# Designing a nanobody against hemerythrin

The target is hemerythrin from an unclassified Spirochaetota bacterium, possibly one domain of it: MEWESRLTIGVKQFDEHHKELIRIISELKESMHNGENHVYIKNLLFELVSYTKYHFTAEERMMEKHNYQLFKEHKLEHQKLTEQVELFLDKYSAGKSDLDDQIFEFLKKWLFEHILETDKKMGEYLRVRGVI

The starting nanobody, numbered sequentially along its chain: QVQLQESGGGLVQAGGSLRLSCATSTHLSDIYIMAWFRQAPGKEREFVAVLNSRIDYIDYANSVKNRFTISRDNAKNTVYLQMNSLKPEDTAVYYCAAVRGRSLRPLFNGSGNWGQGTQVTVSS

Predicted structure:
């Protein structure tokens, strides 16, 4: 899973956050294929949860600051994804679930659809208000 | 380039406690990943504990969970391993490790910065 230029929303801070999320997910997928240590994989899942929350909080604060009219709908998408990645971490930490390619396809699809549809709208709104 | 020096090892009876220290040559605020590993005679080096301060993540090997505690003191540039309820199976050379990057991978592929080790011997 790699960064693609079509994912750019035109707000530098959030484009950098999106690249980092993609890096974490890609490293997680690679670690499963390489049979890496369980502690290493658990740290990556913890990092994914932590960075997801950090990133979504940053977007939500910016949307509130600029009175973005679609804020509530955008925040609901954030809550749904956050709950899913937290569930993955909890199941993995408890030994109740293994990671597989279906989980990575889910994460890729969810993140890409969120960026390309929901974040792009936010990016257009913010750019005309001088947030670049 | 991080130089690491372990101390605090020794001989202790089963059920006893020891506190290991790992002094670093660099401010701990500049190092996010600190870990303890151990190596018993004739065995491979095995994971004991890790602290990733960038994301507030701490984890332990199952064999030491609830008995060992990793911690740090930034003012002293020192990482600790508090070892309680020691067992003969805990007998090993204990190594401190540090990683300057964000990934734990160097801990498991041998490319991290390692100390010289300190001997812990637990008698029955």

Every structure and binding effect described here is predicted by computation, not measured.

## Round 1: Y57E + L104K

With Y57E + L104K, the modelled interface deteriorates sharply. In the starting design, our first incumbent, Y57 in CDR2 rests against target K42, N43 and F46, while L104 in CDR3 lies against target Y40 and N43. The variant cannot be placed reliably. Both swaps put charge where an uncharged side chain sat against the target, a plausible cost.

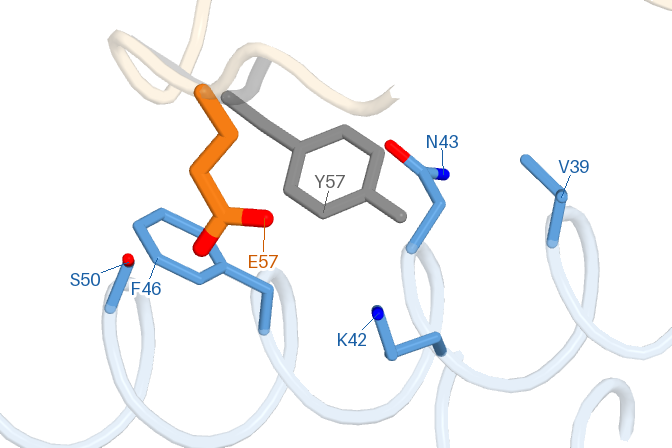
Y57E overlaid on the incumbent's pose near target K42, N43 and F46, with the old side chain gray, the new one orange and target residues blue. These views use one predicted model apiece and draw its polar contacts as dashes; the description keeps to bonds found in a majority of the models.

## Round 2: R54D + Y57M

The modelled interface deteriorates greatly under R54D + Y57M. The incumbent's R54, in CDR2, forms a salt bridge with target E47. Aspartate would face that acid with a like charge, and methionine lacks tyrosine's flat ring. No dependable pose emerges, so both explanations remain inferences.

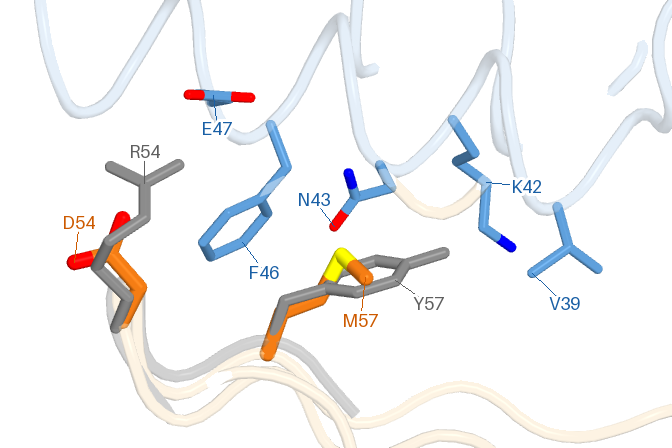
R54D + Y57M overlaid on the incumbent's pose, with target K42, N43, F46 and E47.

## Round 3: R54Q + S103I

R54Q + S103I makes the modelled interface deteriorate steeply. Glutamine cannot keep the salt bridge to target E47, and isoleucine lacks the hydroxyl of S103, a CDR3 residue that hydrogen-bonds to target E27. Either loss may matter, but the variant's placement is too uncertain to tell.

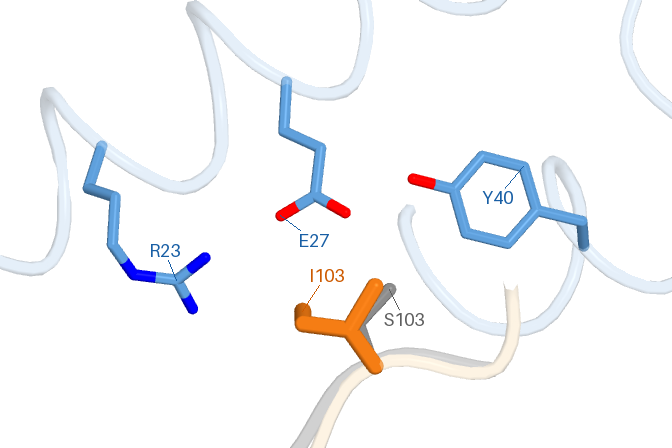
S103I overlaid on the incumbent's pose, with target R23, E27 and Y40.

## Round 4: I55V + Y57F

With I55V + Y57F, the modelled interface improves. These CDR2 swaps keep their partners: V55 meets target F46 and E47, and F57 meets target K42, N43 and F46. Binder D59 now nestles against target K42 and binder L104 reaches target V39, although the hydrogen bond from binder S103 disappears. Trimming a carbon and a hydroxyl may allow a closer fit. This variant becomes the incumbent.

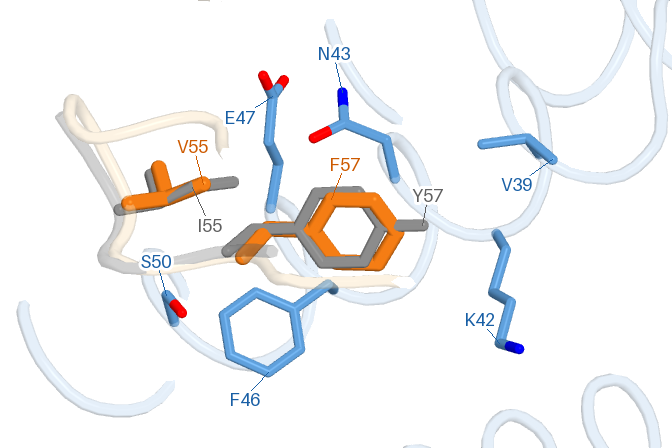
I55V + Y57F beside target K42, N43, F46 and E47.

## Round 5: V55Y + F108Q

The modelled interface deteriorates severely after V55Y + F108Q, and no trustworthy pose is found. Tyrosine may crowd the spot that valine fills beside target F46 and E47. In CDR3, glutamine removes a ring that covers target N37, V39 and Y40, probably giving up hydrophobic contact.

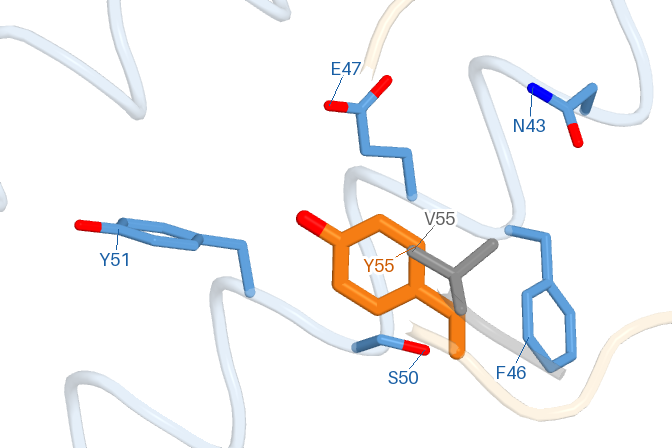
V55Y with target F46, E47, S50 and Y51.

## Round 6: D56Y + R102N

Under D56Y + R102N, the modelled interface deteriorates. CDR2 position 56 only grazes target F46 with either side chain. In CDR3, R102 sits near the like-charged target R23, whereas N102 just brushes target E47. Binder V55 gains target S50, and binder L104 loses target V39. Relieving an apparent repulsion is not enough here, and the contacts offer no clear explanation.

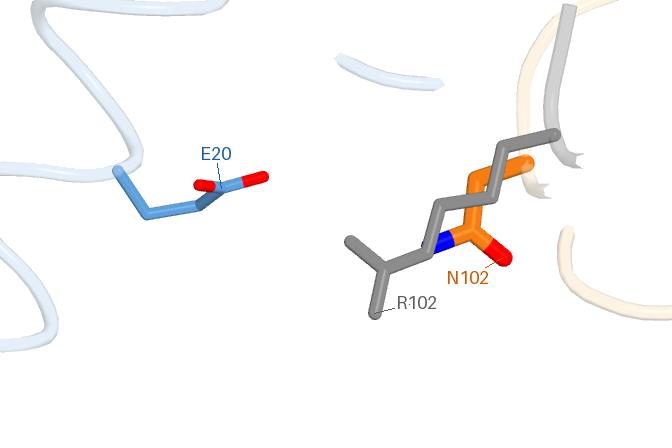
R102N near target E20.

## Round 7: N52G + D56K

N52G + D56K leaves the modelled interface much deteriorated, without a reliable pose. Glycine removes the side chain of N52, which hydrogen-bonds to target N43, and may loosen CDR2. Lysine reverses the charge at a position only lightly touching target F46. Their effects cannot be separated.

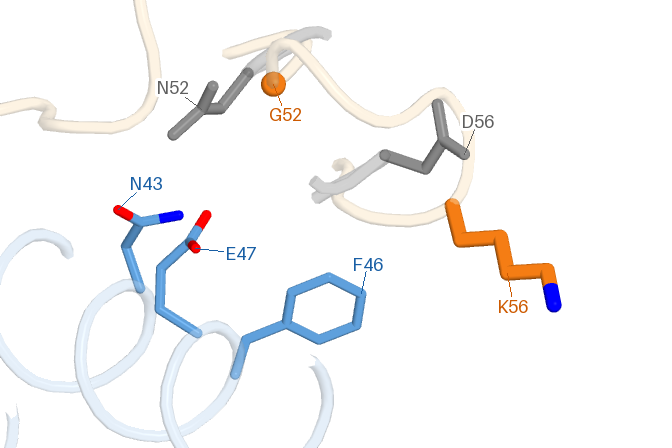
N52G + D56K with target N43, F46 and E47.

## Round 8: R102H + R105Y

For R102H + R105Y, the modelled interface deteriorates. H102 avoids the charge conflict with target R23 and makes a backbone hydrogen bond to target N43. Y105, also in CDR3, still leans on target Y40 but gives up arginine's hydrogen bond to it and the salt bridge to target E36. Binder N52 and S103 gain hydrogen bonds to target E47 and E27, respectively, yet these may not repay the lost charge pairing.

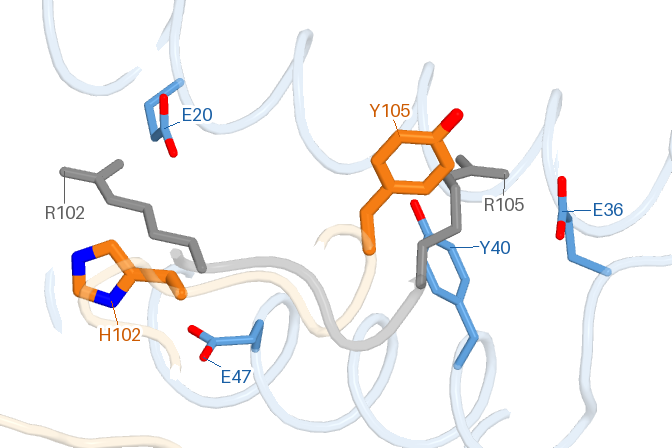
R102H + R105Y with target E20, E36, Y40 and E47.

## Round 9: V55F + F57Y

The modelled interface deteriorates heavily with V55F + F57Y. F55 leaves target F46 and lies against E47, S50 and Y51 instead. Y57 keeps target N43 and F46 but loses K42. Binder L104 slips off target V39, while binder R54 gains a salt bridge to target E20. Together with round 5, this suggests that a ring fits poorly at 55, though neither round tests it alone.

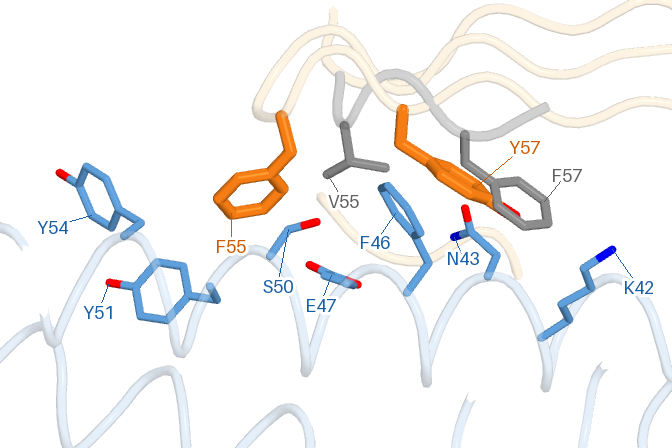
V55F + F57Y among target K42, N43, F46, E47, S50 and Y51.

## Round 10: F57L + S103Y

Under F57L + S103Y, the modelled interface improves. Leucine retains phenylalanine's contacts with target K42, N43 and F46. Where S103 only skimmed target Y40, Y103 spreads across target R23, I24, E27 and L44 and hydrogen-bonds to E20. Binder R102 reaches target I24 and escapes the repulsion from R23, while binder N52 bonds to target E47. Tyrosine's added coverage is a likely contributor, and both swaps enter the incumbent.

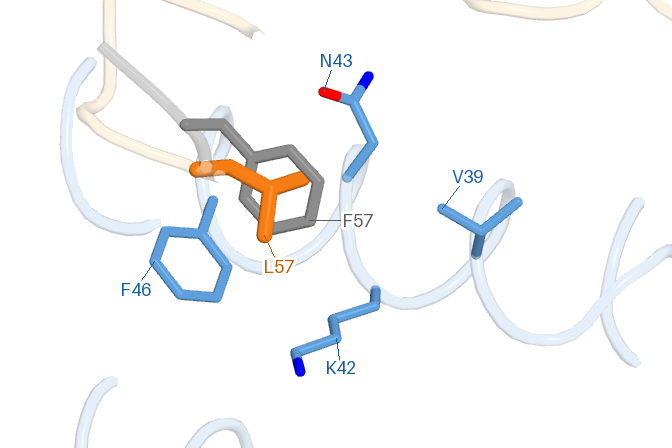
F57L against target V39, K42, N43 and F46.

## Round 11: Y32R + L57F

Y32R + L57F improves the modelled interface. Y32 in CDR1 has no consistent partner, but R32 forms a salt bridge with target E47, as binder R54 loses its own. F57 adds target V39 to leucine's contacts. Binder Y103 lets go of target E20 and I24. Arginine may be better placed for E47 at 32, or the wider ring at 57 may help. Both are carried forward in the new incumbent.

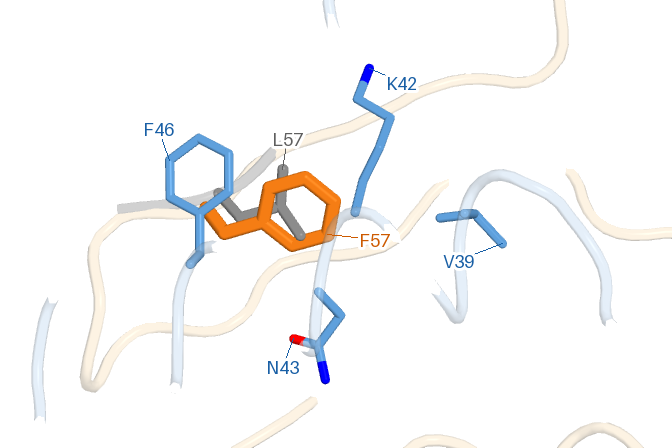
L57F with target V39, K42, N43 and F46.

## Round 12: I33V + R102K

With I33V + R102K, the modelled interface deteriorates drastically, and the pose becomes uncertain. I33 in CDR1 has only a glancing contact with target N43. The incumbent's R102, however, now bridges target E20 and E47, rests on I24 and hydrogen-bonds through its backbone to N43. Lysine keeps the charge but lacks the broad guanidinium group, which may be needed to span both acids.

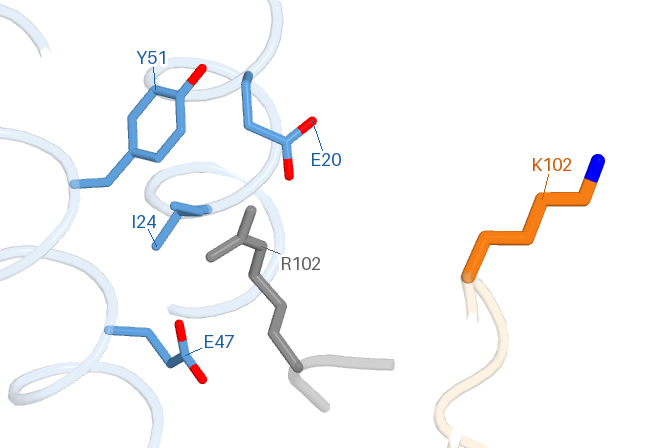
R102K overlaid on the incumbent's pose, with target E20, I24, E47 and Y51.

## Round 13: D59S + R105M

The modelled interface deteriorates sharply under D59S + R105M. D59 in CDR2 lies against target V39 and K42 and pairs with the lysine's charge; serine merely grazes V39. M105 stays against target Y40 but loses arginine's hydrogen bond there and its salt bridges to target E27, E30 and E36. Nonpolar contact alone seems a poor substitute for these charge pairs.

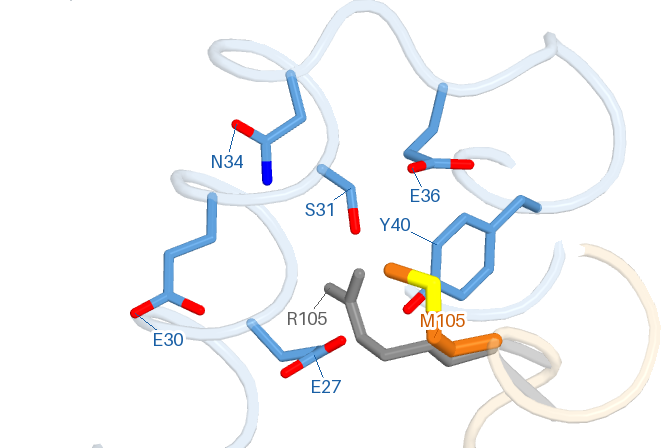
R105M with target E27, E30, E36 and Y40.

## Round 14: F57Y + L104Y

F57Y + L104Y causes the modelled interface to deteriorate greatly. The binder shifts, and Y57 loses target V39 and K42. Leucine at 104 fitted against target V39, Y40 and N43, whereas tyrosine only brushes E27 and Y40. Binder R102 loses target I24 and N43, and a new salt bridge from binder R54 to target E20 does not compensate. The added bulk may prevent close seating.

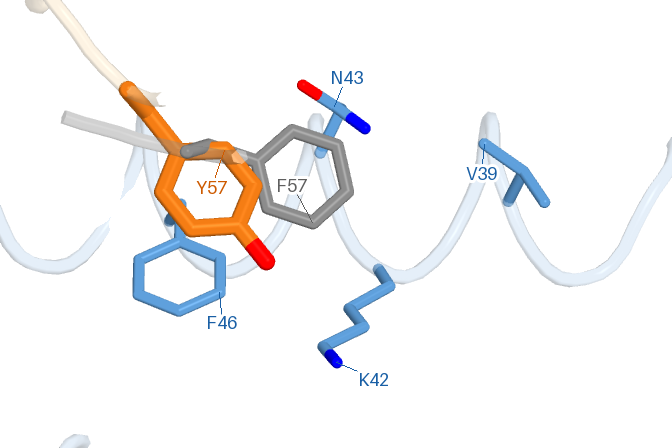
F57Y near target V39, K42, N43 and F46.

## Round 15: R102K + L104F

After R102K + L104F, the modelled interface deteriorates steeply. K102 keeps the salt bridge to target E20 but loses E47, I24 and N43, settling against the like-charged R23. F104 retains only a faint contact with target Y40. Binder R105 also loses its salt bridge to target E27 and its hydrogen bond to Y40. Poorer charge pairing and an oversized ring could both contribute.

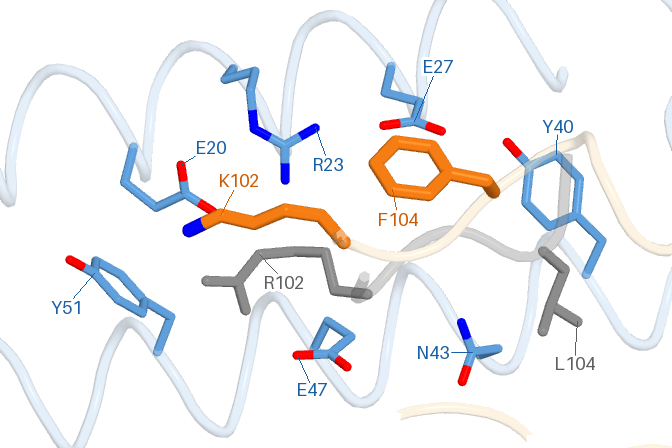
R102K + L104F with target E20, R23, E27, Y40, N43 and E47.

## What this target wants from a binder

The best design is the incumbent from round 11. It differs from the start by Y32R + I55V + Y57F + S103Y, and its modelled interface is greatly improved and confidently predicted.

Final sequence: QVQLQESGGGLVQAGGSLRLSCATSTHLSDIRIMAWFRQAPGKEREFVAVLNSRVDFIDYANSVKNRFTISRDNAKNTVYLQMNSLKPEDTAVYYCAAVRGRYLRPLFNGSGNWGQGTQVTVSS

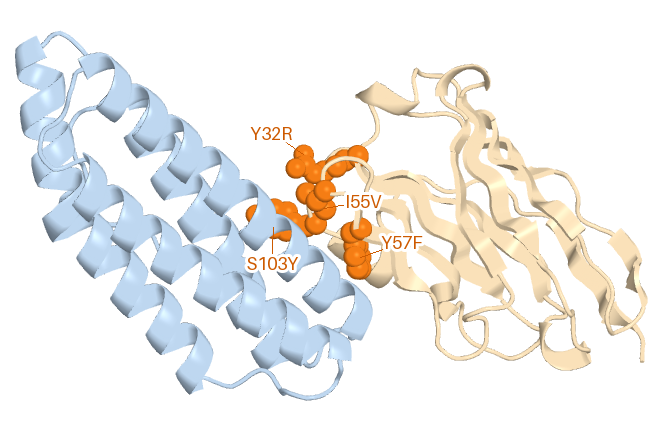
The final complex, with the target pale blue, the binder pale orange and side chains that differ from the start as orange spheres.

Because the swaps come in pairs, preferences at single positions are inferences. The predictions favor arginines facing the acids on the target's helices and adjoining loop: binder R32 for E47, R102 for E20 and E47, and R105 for E27, E30 and E36. Binder D59 answers target K42 with the opposite charge, and binder N52 supplies hydrogen bonds to target N43 and E47.

Around target V39, Y40 and F46, the predictions favor hydrophobic side chains of the right size. On the binder, that means a compact valine at 55, phenylalanine at 57 (leucine also serves), leucine at 104 and phenylalanine at 108, with framework F47 also meeting target V39. Tyrosine at 103 extends the contact to target E27 and L44.

The changes to avoid, as far as these predictions show, are rings at 55 or 104, charge at 57 or 104, a return to tyrosine at 57, and loss of the side chains at 52, 59, 105 or 108. Even lysine appears a poor replacement for R102, so charge has to come with a suitable shape.